Side-chain chemistry of an antibody Fv modelled against a phage TIGR02594 protein

The site on this TIGR02594 family protein, from an uncultured Caudovirales phage, poses a mixed chemical problem. It consists largely of loops, where charged side chains and exposed backbone groups lie beside small nonpolar patches. A binder has to cover the nonpolar surface while compensating the polar groups for the water it displaces. All structures and binding outcomes described here are computed, and none is measured.

Target sequence: MIHSLDGTAARMIEIAAAEIGYHEGANNHTKYQSKDQAWCGAFLMWCAKANQIEVPNVVGTEAGAVAMKKLGQWHETPIPGDFVFFDFIDDNKVRIQHVGIVEKVSANSIITIEGNTSDQVMRKTRKLGAHSQIVGYGRPNYRKAES

Starting Fv, heavy and light variable domains: VH: EVQLQESGPSLVKPSQTLSLTCSVTGDSITRYFWSWIRKFPGNKLEYMGYIFYDGDTDYHPSLKSRISITRDTSKNQYYLQLNSVTTEDTATYYCASLRMFVWGAGTTVTVSS VL: DIVLTQSPATLSVTPGDSVSLSCRASQSIGNNLHWYQQKSHESPRLLIKYATSLESGIPSRFSGSGSGTDFTLSINSVETEDFGMYFCQQGYETPVTFGGGTKLEIK

In silico complex, binder last:
């Protein structure tokens, strides 16, 4: 049943992937939020709404990571459907600046779907392990698909 | 390049607090997760908990009442305290980063009167 | 907690034999399963990450297979340096857990 997939990690990834190629308008204008601002977290909130699942608010990426940690949803190694959080500045002071969703996990990398990446929704390959830009993984309480 | 090294006493008396230090080189403990893991006689491994880049912690539920993991970012060290130890806490203690799959050399702690 | 059940507990073999070590998870963990070797007086050494990926510097006689609940570590033509303990580890769910280990020993 199509209805039985709502709220699942697989459905979240499908929704996110269908948006690949969407490009922002002027000054970070997008369909994902009303405010013209950075939108990587807003993209994921929009996907969660379409998936009929409630997730912590990740529009503010640092606050979103803190919220997921407080809910016991914070993990060191990835699975598909995770929100993955990044710090792009290598200065020994963690500042979470970006969030995406994990589509696929491989040995040394993950495939992500990310909003506000080169001004669009796009698929990225992100390095795992030492010296990667990944801070951690927020793991929504997805509904498990019935078999 | 990232290296972890445990230090602390090898003998602790029952009812006392076990205290260990992990010294980290090659990266800053203000990044990622930093863990304590122990191996009992008989080769059972137990994940004890972690400290995260912002100083918050998460502990194995069975240890929650008596474990504390802390850090000193100026020394790039993080610490294990295990209160009210018994002989069942005799183990080899490791500090580790499971993101990088890197382990310290381990330190054996015997709890005995 | 996710239980990882390793079998057999002990494998006694002659150098040159090929062996398979089993790790079974109590629920699906996708590919978030990692294999370590631990020799006496050493820390665990990563062999295989994410079920199938051979770590750099590990001999090609080691390989990993499986996904979901059933995982296998294979050693093709065991060498004397391979004797020791082997553990599996999952990072799918908190708390992180380890298997009980398989001791690989000389016959």
């Amino acid at each position: 049943m199509i209805h039985s997939l709502d709220g699942t990690a697989a459905r979240m990834i499908e929704i996110a992937a269908a948006e690949i190629g969407y490009h922002e308008g002027a000054n970070n204008h997008t369909k994902y939020q009303s405010k013209d601002q950075a939108w990587c977290g807003a993209f994921l909130m929009w996907c969660a709404k379409a998936n009929q699942i409630e997730v912590p608010n990740v529009v503010g990426t640092e606050a979103g990571a803190v919220a997921m940690k407080k809910l016991g949803q914070w993990h060191e190694t990835p699975i598909p459907g995770d929100f993955v959080f990044f710090d792009f500045i290598d200065d020994n002071k963690v500042r979470i600046q970006h969030v995406g969703i994990v589509e696929k996990v491989s040995a040394n990398s993950i495939i992500t779907i990310e909003g506000n990446t080169s001004d669009q929704v796009m698929r990225k390959t992100r390095k795992l392990g030492a010296h990667s830009q990944i801070v951690g993984y927020g793991r929504p309480n997805y509904r498990k698909a019935e078999s | 390049e990232v290296q972890l090294q445990e230090s602390g006493p090898s003998l602790v008396k029952p009812s006392q607090t076990l205290s260990l230090t992990c010294s980290v080189t090659g990266d800053s403990i203000t990044r990622y997760f930093w863990s304590w893991i122990r191996k009992f006689p008989g080769n059972k491994l137990e994940y004890m908990g972690y400290i995260f880049y912002d100083g918050d912690t998460d502990y194995h539920p069975s240890l929650k009442s008596r474990i504390s993991i802390t850090r000193d970012t100026s020394k790039n060290q993080y610490y294990l305290q295990l209160n009210s130890v018994t002989t069942e806490d005799t183990a080899t203690y490791y500090c580790a980063s499971l993101r990088m799959f890197v382990w310290g050399a381990g330190t054996t702690v015997t709890v005995s009167s | 907690d996710i239980v990882l059940t390793q079998s057999p507990a002990t494998l006694s073999v002659t150098p040159g034999d090929s062996v398979s070590l089993s790790c079974r998870a109590s629920q699906s963990i996708g590919n978030n399963l990692h294999w370590y070797q631990q020799k006496s007086h050493e820390s665990p050494r990563l062999l295989i990450k994410y079920a199938t990926s051979l770590e750099s510097g590990i001999p090609s006689r080691f390989s990993g297979s499986g996904s979901g609940t059933d995982f296998t570590l294979s050693i093709n033509s065991v060498e004397t340096e391979d004797f020791g303990m082997y553990f599996c580890q999952q990072g799918y769910e908190t708390p992180v857990t380890f298997g009980g280990g398989t001791k690989l020993e000389i016959k």

Numbering is sequential along each chain and follows no antibody scheme. Binder residues are labelled heavy or light.

In the starting model, the heavy chain meets target Lys69, the loop from Trp74 to Glu76, and the regions around Asn92 and Ala130. The light chain lies against target Thr77 to Ile79 and Val105 to Asn108. Each trial makes one mutation in the baseline, meaning the best design so far, and is compared with it.

1. Following heavy M100N, the binder is predicted to bind the target more weakly. Heavy Met100, in CDR-H3, rests against target Ala130, whereas the asparagine variant cannot be placed reliably on the target. A short polar amide is probably a poor substitute for a flexible nonpolar chain beside an alanine methyl group. The starting design remains the baseline.

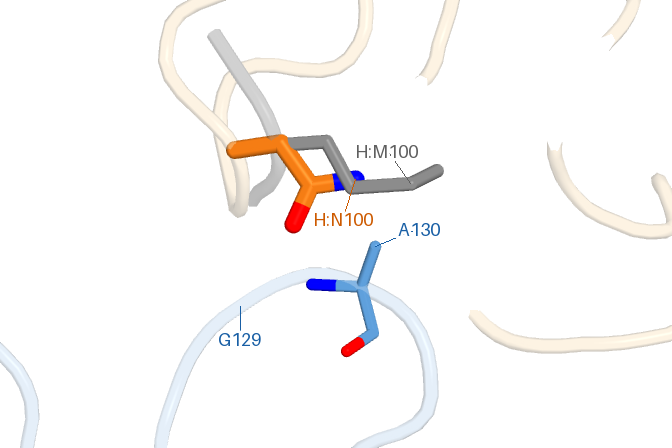
Heavy M100N is shown near target Gly129 and Ala130, with the old side chain gray, the new one orange and target residues blue. These views use one predicted model apiece and draw its polar contacts as dashes; the text counts only contacts that most of the models share.

2. The heavy D58A variant is predicted to bind the target about as well as the baseline. Neither aspartate nor alanine keeps a lasting target contact from this CDR-H2 position, so the carboxylate appears to contribute little. The mutation is not carried forward.

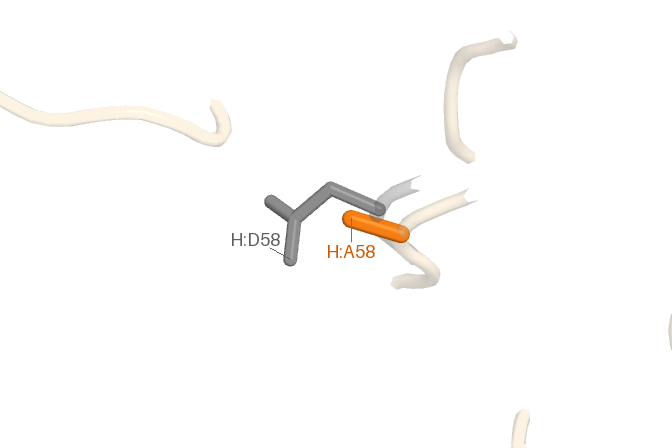
Heavy D58A is shown with no target residue close enough to be drawn.

3. The heavy S28Q variant loses much of its predicted affinity. Heavy Ser28, in CDR-H1, only grazes target Asn92, and the glutamine variant has no dependable binding geometry. The longer side chain might crowd this edge or alter the loop, but so slight a contact does not explain so large a loss. Serine stays.

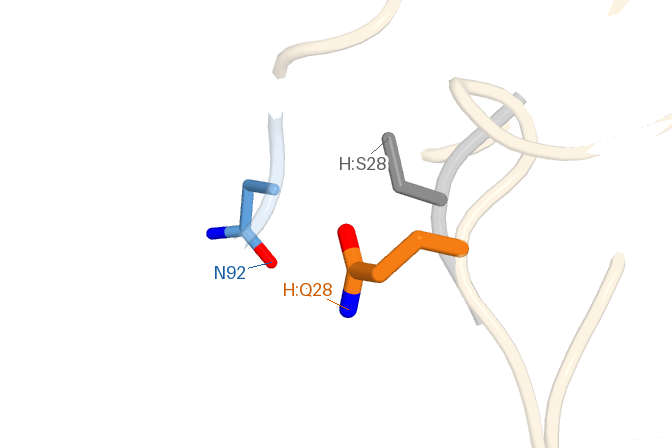
Heavy S28Q is shown with target Asn92.

4. The mutation modelled here is heavy D56Y, and it appears to enhance binding greatly. Heavy Asp56, in CDR-H2, forms a salt bridge with Lys69 on a target helix. Tyrosine instead hydrogen-bonds to the backbone of that lysine and lies against both it and target Trp74. An aromatic ring can cover the hydrocarbon stem of lysine and the neighbouring indole, which plausibly outweighs an exposed ion pair.

Elsewhere, heavy Tyr32 and heavy Tyr50 gain hydrogen bonds to the backbone of target Ala130 and Trp74, respectively, and heavy Phe33 reaches target Gly136. Hydrogen bonds from heavy Arg99 to target Ser132 and from light Asn32 to target Thr77 disappear, as does the contact of light Tyr50 with target Pro78. Some of the gain may therefore reflect a wider adjustment. This variant becomes the baseline.

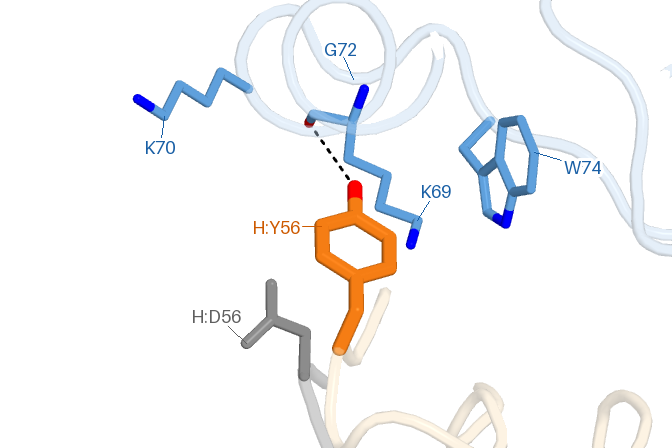
Heavy D56Y is shown with target Lys69, Lys70, Gly72 and Trp74.

5. Carrying heavy S97D, the binder forms a weaker predicted interaction than the baseline does. Heavy Ser97, in CDR-H3, brushes target Glu76, while aspartate holds no steady contact. Target Glu76 also loses its hydrogen bond to the heavy Leu98 backbone and its packing with heavy Arg99, which suggests repulsion between the carboxylates. Heavy Met100 gains contact with target Gly129, but heavy Tyr32 loses its bond to target Ala130. The mutation is dropped.

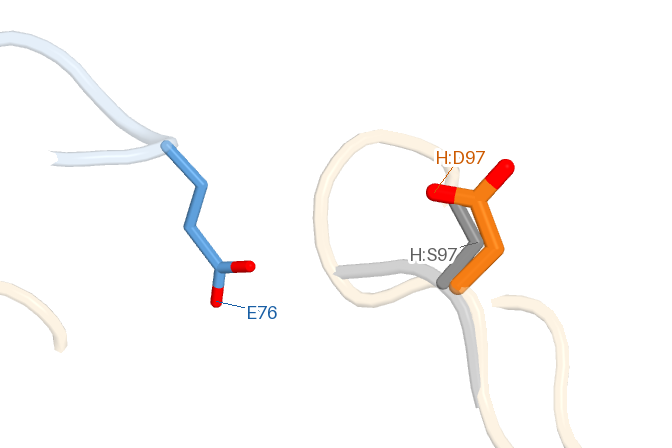
Heavy S97D is shown with target Glu76.

6. Following heavy Y50F, the binder is expected to bind about as strongly as before. Heavy Tyr50, in CDR-H2, hydrogen-bonds to the backbone of target Trp74. Phenylalanine lacks the hydroxyl and only skims that residue, and the bond from heavy Tyr32 to target Ala130 also lapses. These bonds seem to add little net stability, perhaps because water can replace them. The baseline keeps tyrosine.

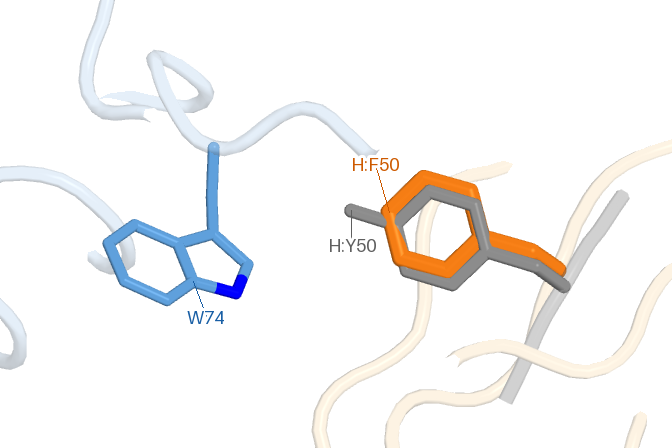
Heavy Y50F is shown with target Trp74.

7. The light S53R variant binds the target about as well as the baseline in the model. Light Ser53, in CDR-L2, makes marginal contact with target Ala107, and arginine lies more fully against it. The cost of ordering a long, flexible side chain may cancel the added contact. Serine is retained.

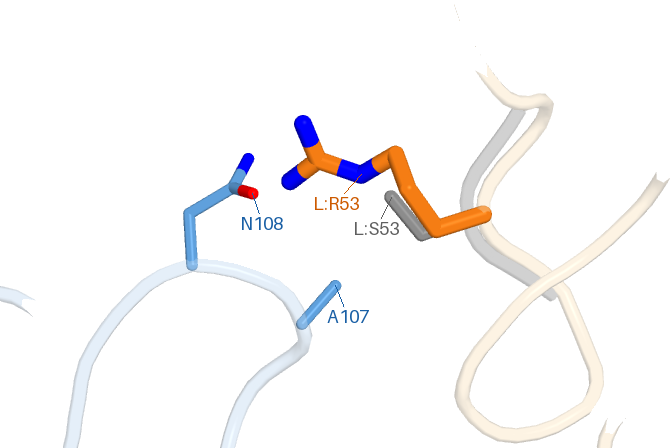
Light S53R is shown with target Ala107 and Asn108.

8. The heavy Y53I variant gains predicted affinity. Heavy Tyr53, in CDR-H2, sits against target Val94 and Val135, whereas isoleucine contacts only Val94. A compact aliphatic side chain may fit this valine surface more comfortably than a bulky phenol, although the contacts alone do not account for the gain. The mutation joins heavy D56Y in the baseline.

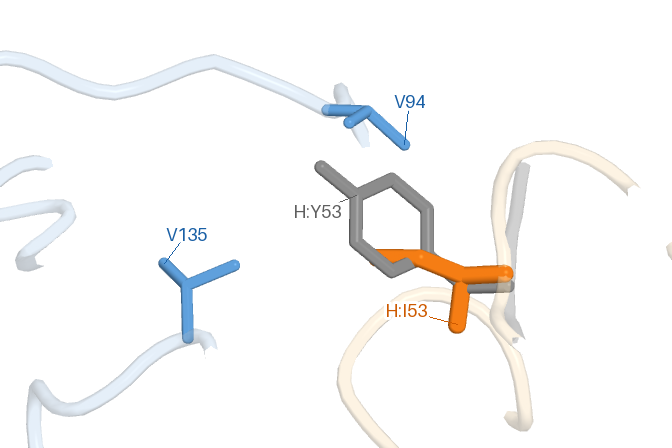
Heavy Y53I is shown with target Val94 and Val135.

9. When light K49I is modelled, it appears to impair binding. Light Lys49, a framework residue, leans on target Ala107 and hydrogen-bonds to target Asn108. Isoleucine preserves the nonpolar contact, but its side chain cannot donate a hydrogen bond, which is the likely source of the loss. Lysine stays.

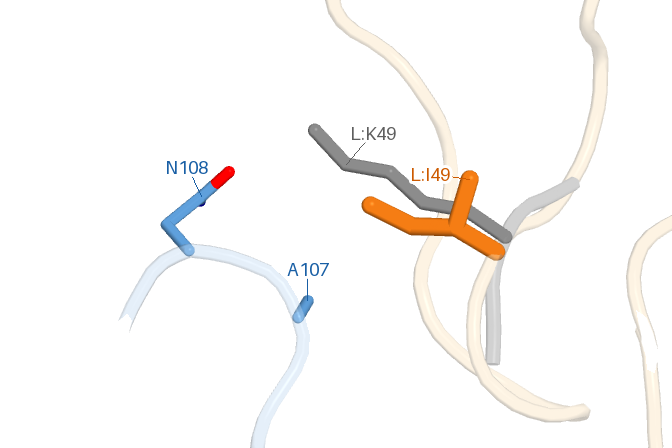
Light K49I is shown with target Ala107 and Asn108.

10. Carrying heavy Y32F, the binder forms a computed interaction that roughly matches that of the baseline. Heavy Tyr32, in CDR-H1, rests on target Ala130, while phenylalanine lightly touches Ala130, Ile134 and Val135. Heavy Arg99 shifts its hydrogen bonds from the backbone of target Gly129 and Ser132 to that of Glu76 and Val135. Light Thr94 trades packing for a hydrogen bond at target His75. These exchanges seem to balance, and the baseline is unchanged.

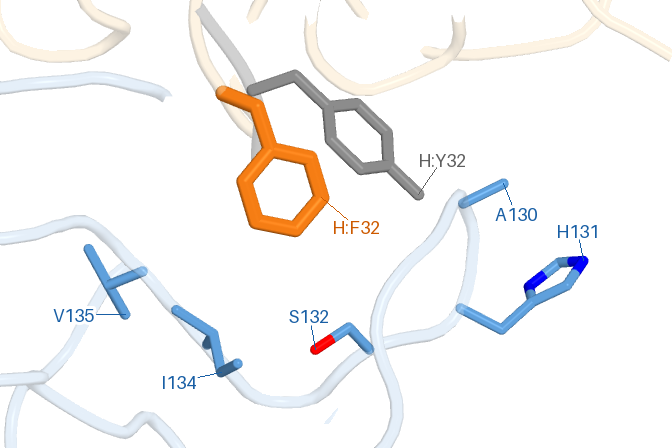
Heavy Y32F is shown with target Ala130, His131, Ser132, Ile134 and Val135.

11. Following light Y92V, the binder is predicted to bind more weakly. Both side chains contact target Ile79 from CDR-L3. The valine variant adds a backbone hydrogen bond to target Arg139, but light Thr94 no longer lies against target His75. That loss, or poorer coverage of the isoleucine by a smaller side chain, may outweigh the new bond. Tyrosine is kept.

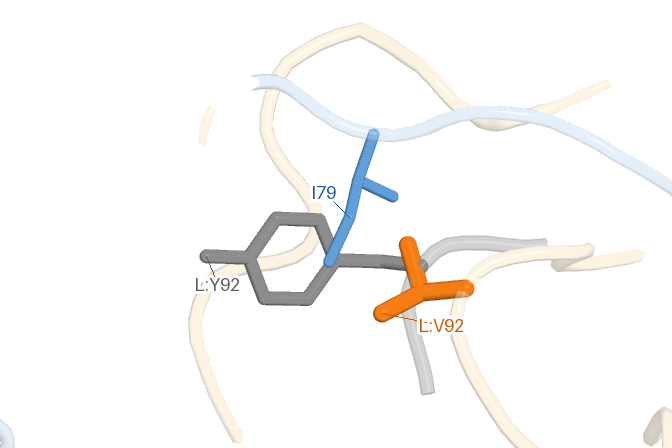
Light Y92V is shown with target Ile79.

12. The heavy L98K variant is predicted to bind the target far worse. Heavy Leu98, in CDR-H3, hydrogen-bonds to target Glu76 through its backbone, and the lysine variant finds no trustworthy placement. Lysine has the same backbone groups, so this contact does not explain the result. Leucine may support the shape of the loop in a way that a charged side chain cannot, even near a glutamate. Leucine stays.

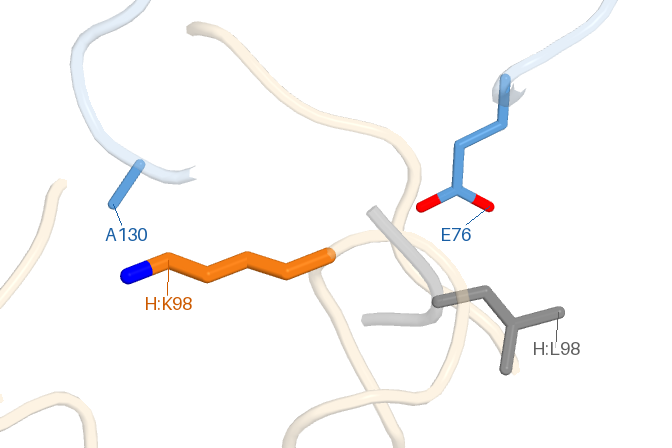
Heavy L98K is shown with target Glu76 and Ala130, with the variant laid onto the earlier design's pose.

13. The light Y50D variant suffers a large loss of computed affinity. Light Tyr50, in CDR-L2, covers target Val105, Ser106 and Ala107, which aspartate scarcely reaches. Heavy Arg99 also loses its bonds to the backbone of target Gly129 and Ser132, while light Thr94 switches from packing to hydrogen bonding at target His75. This uncharged patch probably suits a broad ring better than a small, strongly hydrated carboxylate. The mutation is dropped.

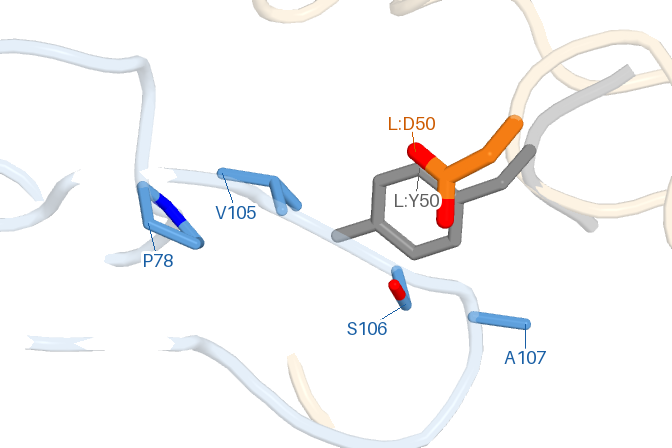
Light Y50D is shown with target Pro78, Val105, Ser106 and Ala107.

14. The mutation modelled here is heavy Y50R, and it appears to impair binding severely. In the baseline, heavy Tyr50 lies against target Trp74 and hydrogen-bonds to its backbone. With arginine, the position of the binder becomes uncertain. Since phenylalanine is tolerated in trial 6, the likely cause is the missing ring or the added charge, more than the missing hydroxyl. Tyrosine stays.

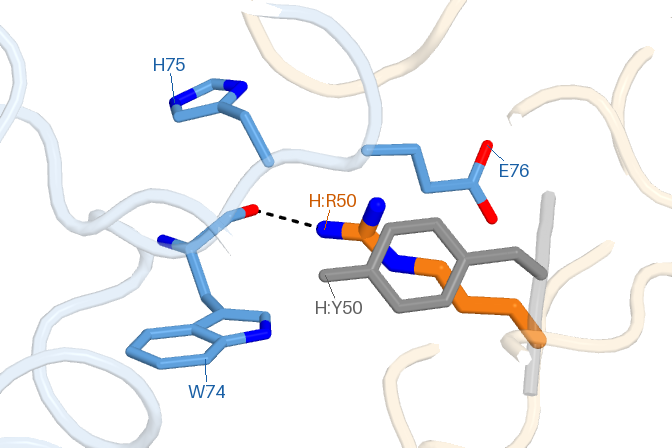
Heavy Y50R is shown with target Trp74, His75 and Glu76.

15. Carrying heavy D54Y, the binder forms a far weaker predicted interaction than the baseline does. Heavy Asp54, in CDR-H2, makes a salt bridge with target Lys69, and the tyrosine variant yields no reliable complex. The same substitution helps at heavy position 56, but there it leaves heavy Asp54 to pair with the lysine. Here it probably leaves that charge uncompensated, and the ring may also crowd the site. Aspartate is retained.

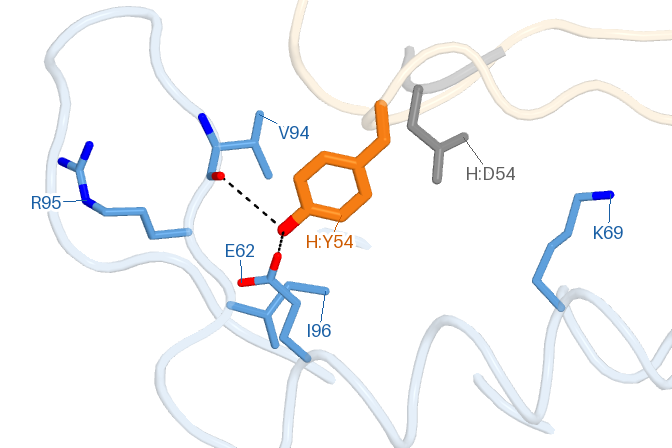
Heavy D54Y is shown with target Glu62, Lys69, Val94, Arg95 and Ile96.

16. Following heavy I29T, the binder is predicted to bind more strongly. Heavy Ile29, in CDR-H1, has no persistent target contact, while threonine comes just within reach of target Asp90, His131 and Ser132. Heavy Thr30 now settles against target Ala130, and heavy Arg99 moves its bonds from the backbone of target Gly129 and Ser132 to that of Glu76 and Val135. The same arginine shift accompanies no gain in trial 10, so a reseating of CDR-H1 is the more plausible explanation. The mutation is carried forward.

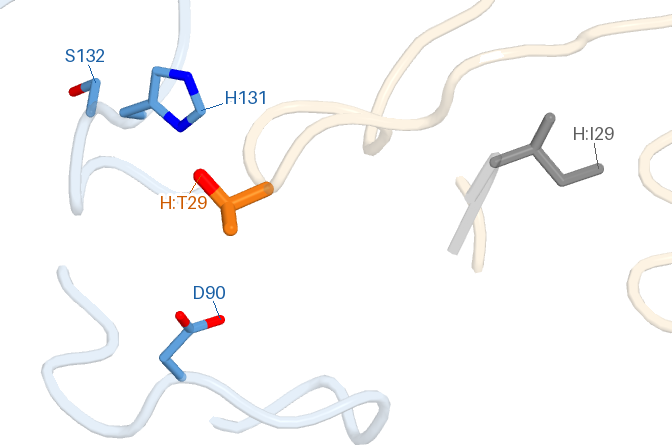
Heavy I29T is shown with target Asp90, His131 and Ser132, with the old binder laid onto the new pose.

The best design overall combines heavy D56Y, Y53I and I29T with the original light chain. Its predicted binding is far better than that of the starting design, and its interface is modelled with confidence.

Final sequence: VH: EVQLQESGPSLVKPSQTLSLTCSVTGDSTTRYFWSWIRKFPGNKLEYMGYIFIDGYTDYHPSLKSRISITRDTSKNQYYLQLNSVTTEDTATYYCASLRMFVWGAGTTVTVSS VL: DIVLTQSPATLSVTPGDSVSLSCRASQSIGNNLHWYQQKSHESPRLLIKYATSLESGIPSRFSGSGSGTDFTLSINSVETEDFGMYFCQQGYETPVTFGGGTKLEIK

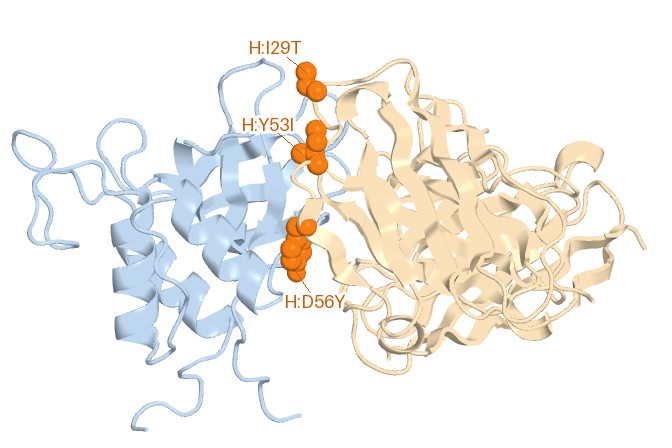
The whole final complex is shown with the target pale blue, the binder pale orange and the side chains that differ from the start as orange spheres.

The predictions favor a binder that surrounds target Lys69 and Trp74 with aromatic side chains while keeping an acidic partner for the lysine. That means tyrosine at heavy 56, aspartate at heavy 54, and tyrosine or phenylalanine at heavy 50, alongside the untested heavy Phe33 and Phe52. Isoleucine is preferred to tyrosine at heavy 53, against target Val94, and threonine to isoleucine at heavy 29. In CDR-H3, the models favor nonpolar heavy Leu98 and Met100 on either side of Arg99, which is also untested and engages target Glu76 and nearby backbone. On the light chain, they favor Tyr50 over target Val105 to Ala107, Tyr92 against target Ile79, and Lys49 as a hydrogen-bond donor to target Asn108.

The same predictions argue against an acid at heavy 97 beside target Glu76, glutamine at heavy 28, and a small side chain in place of light Tyr92. They also strongly disfavor the charged replacements tried for heavy Leu98 and for Tyr50 of either chain, and the exchange of heavy Asp54 for a ring.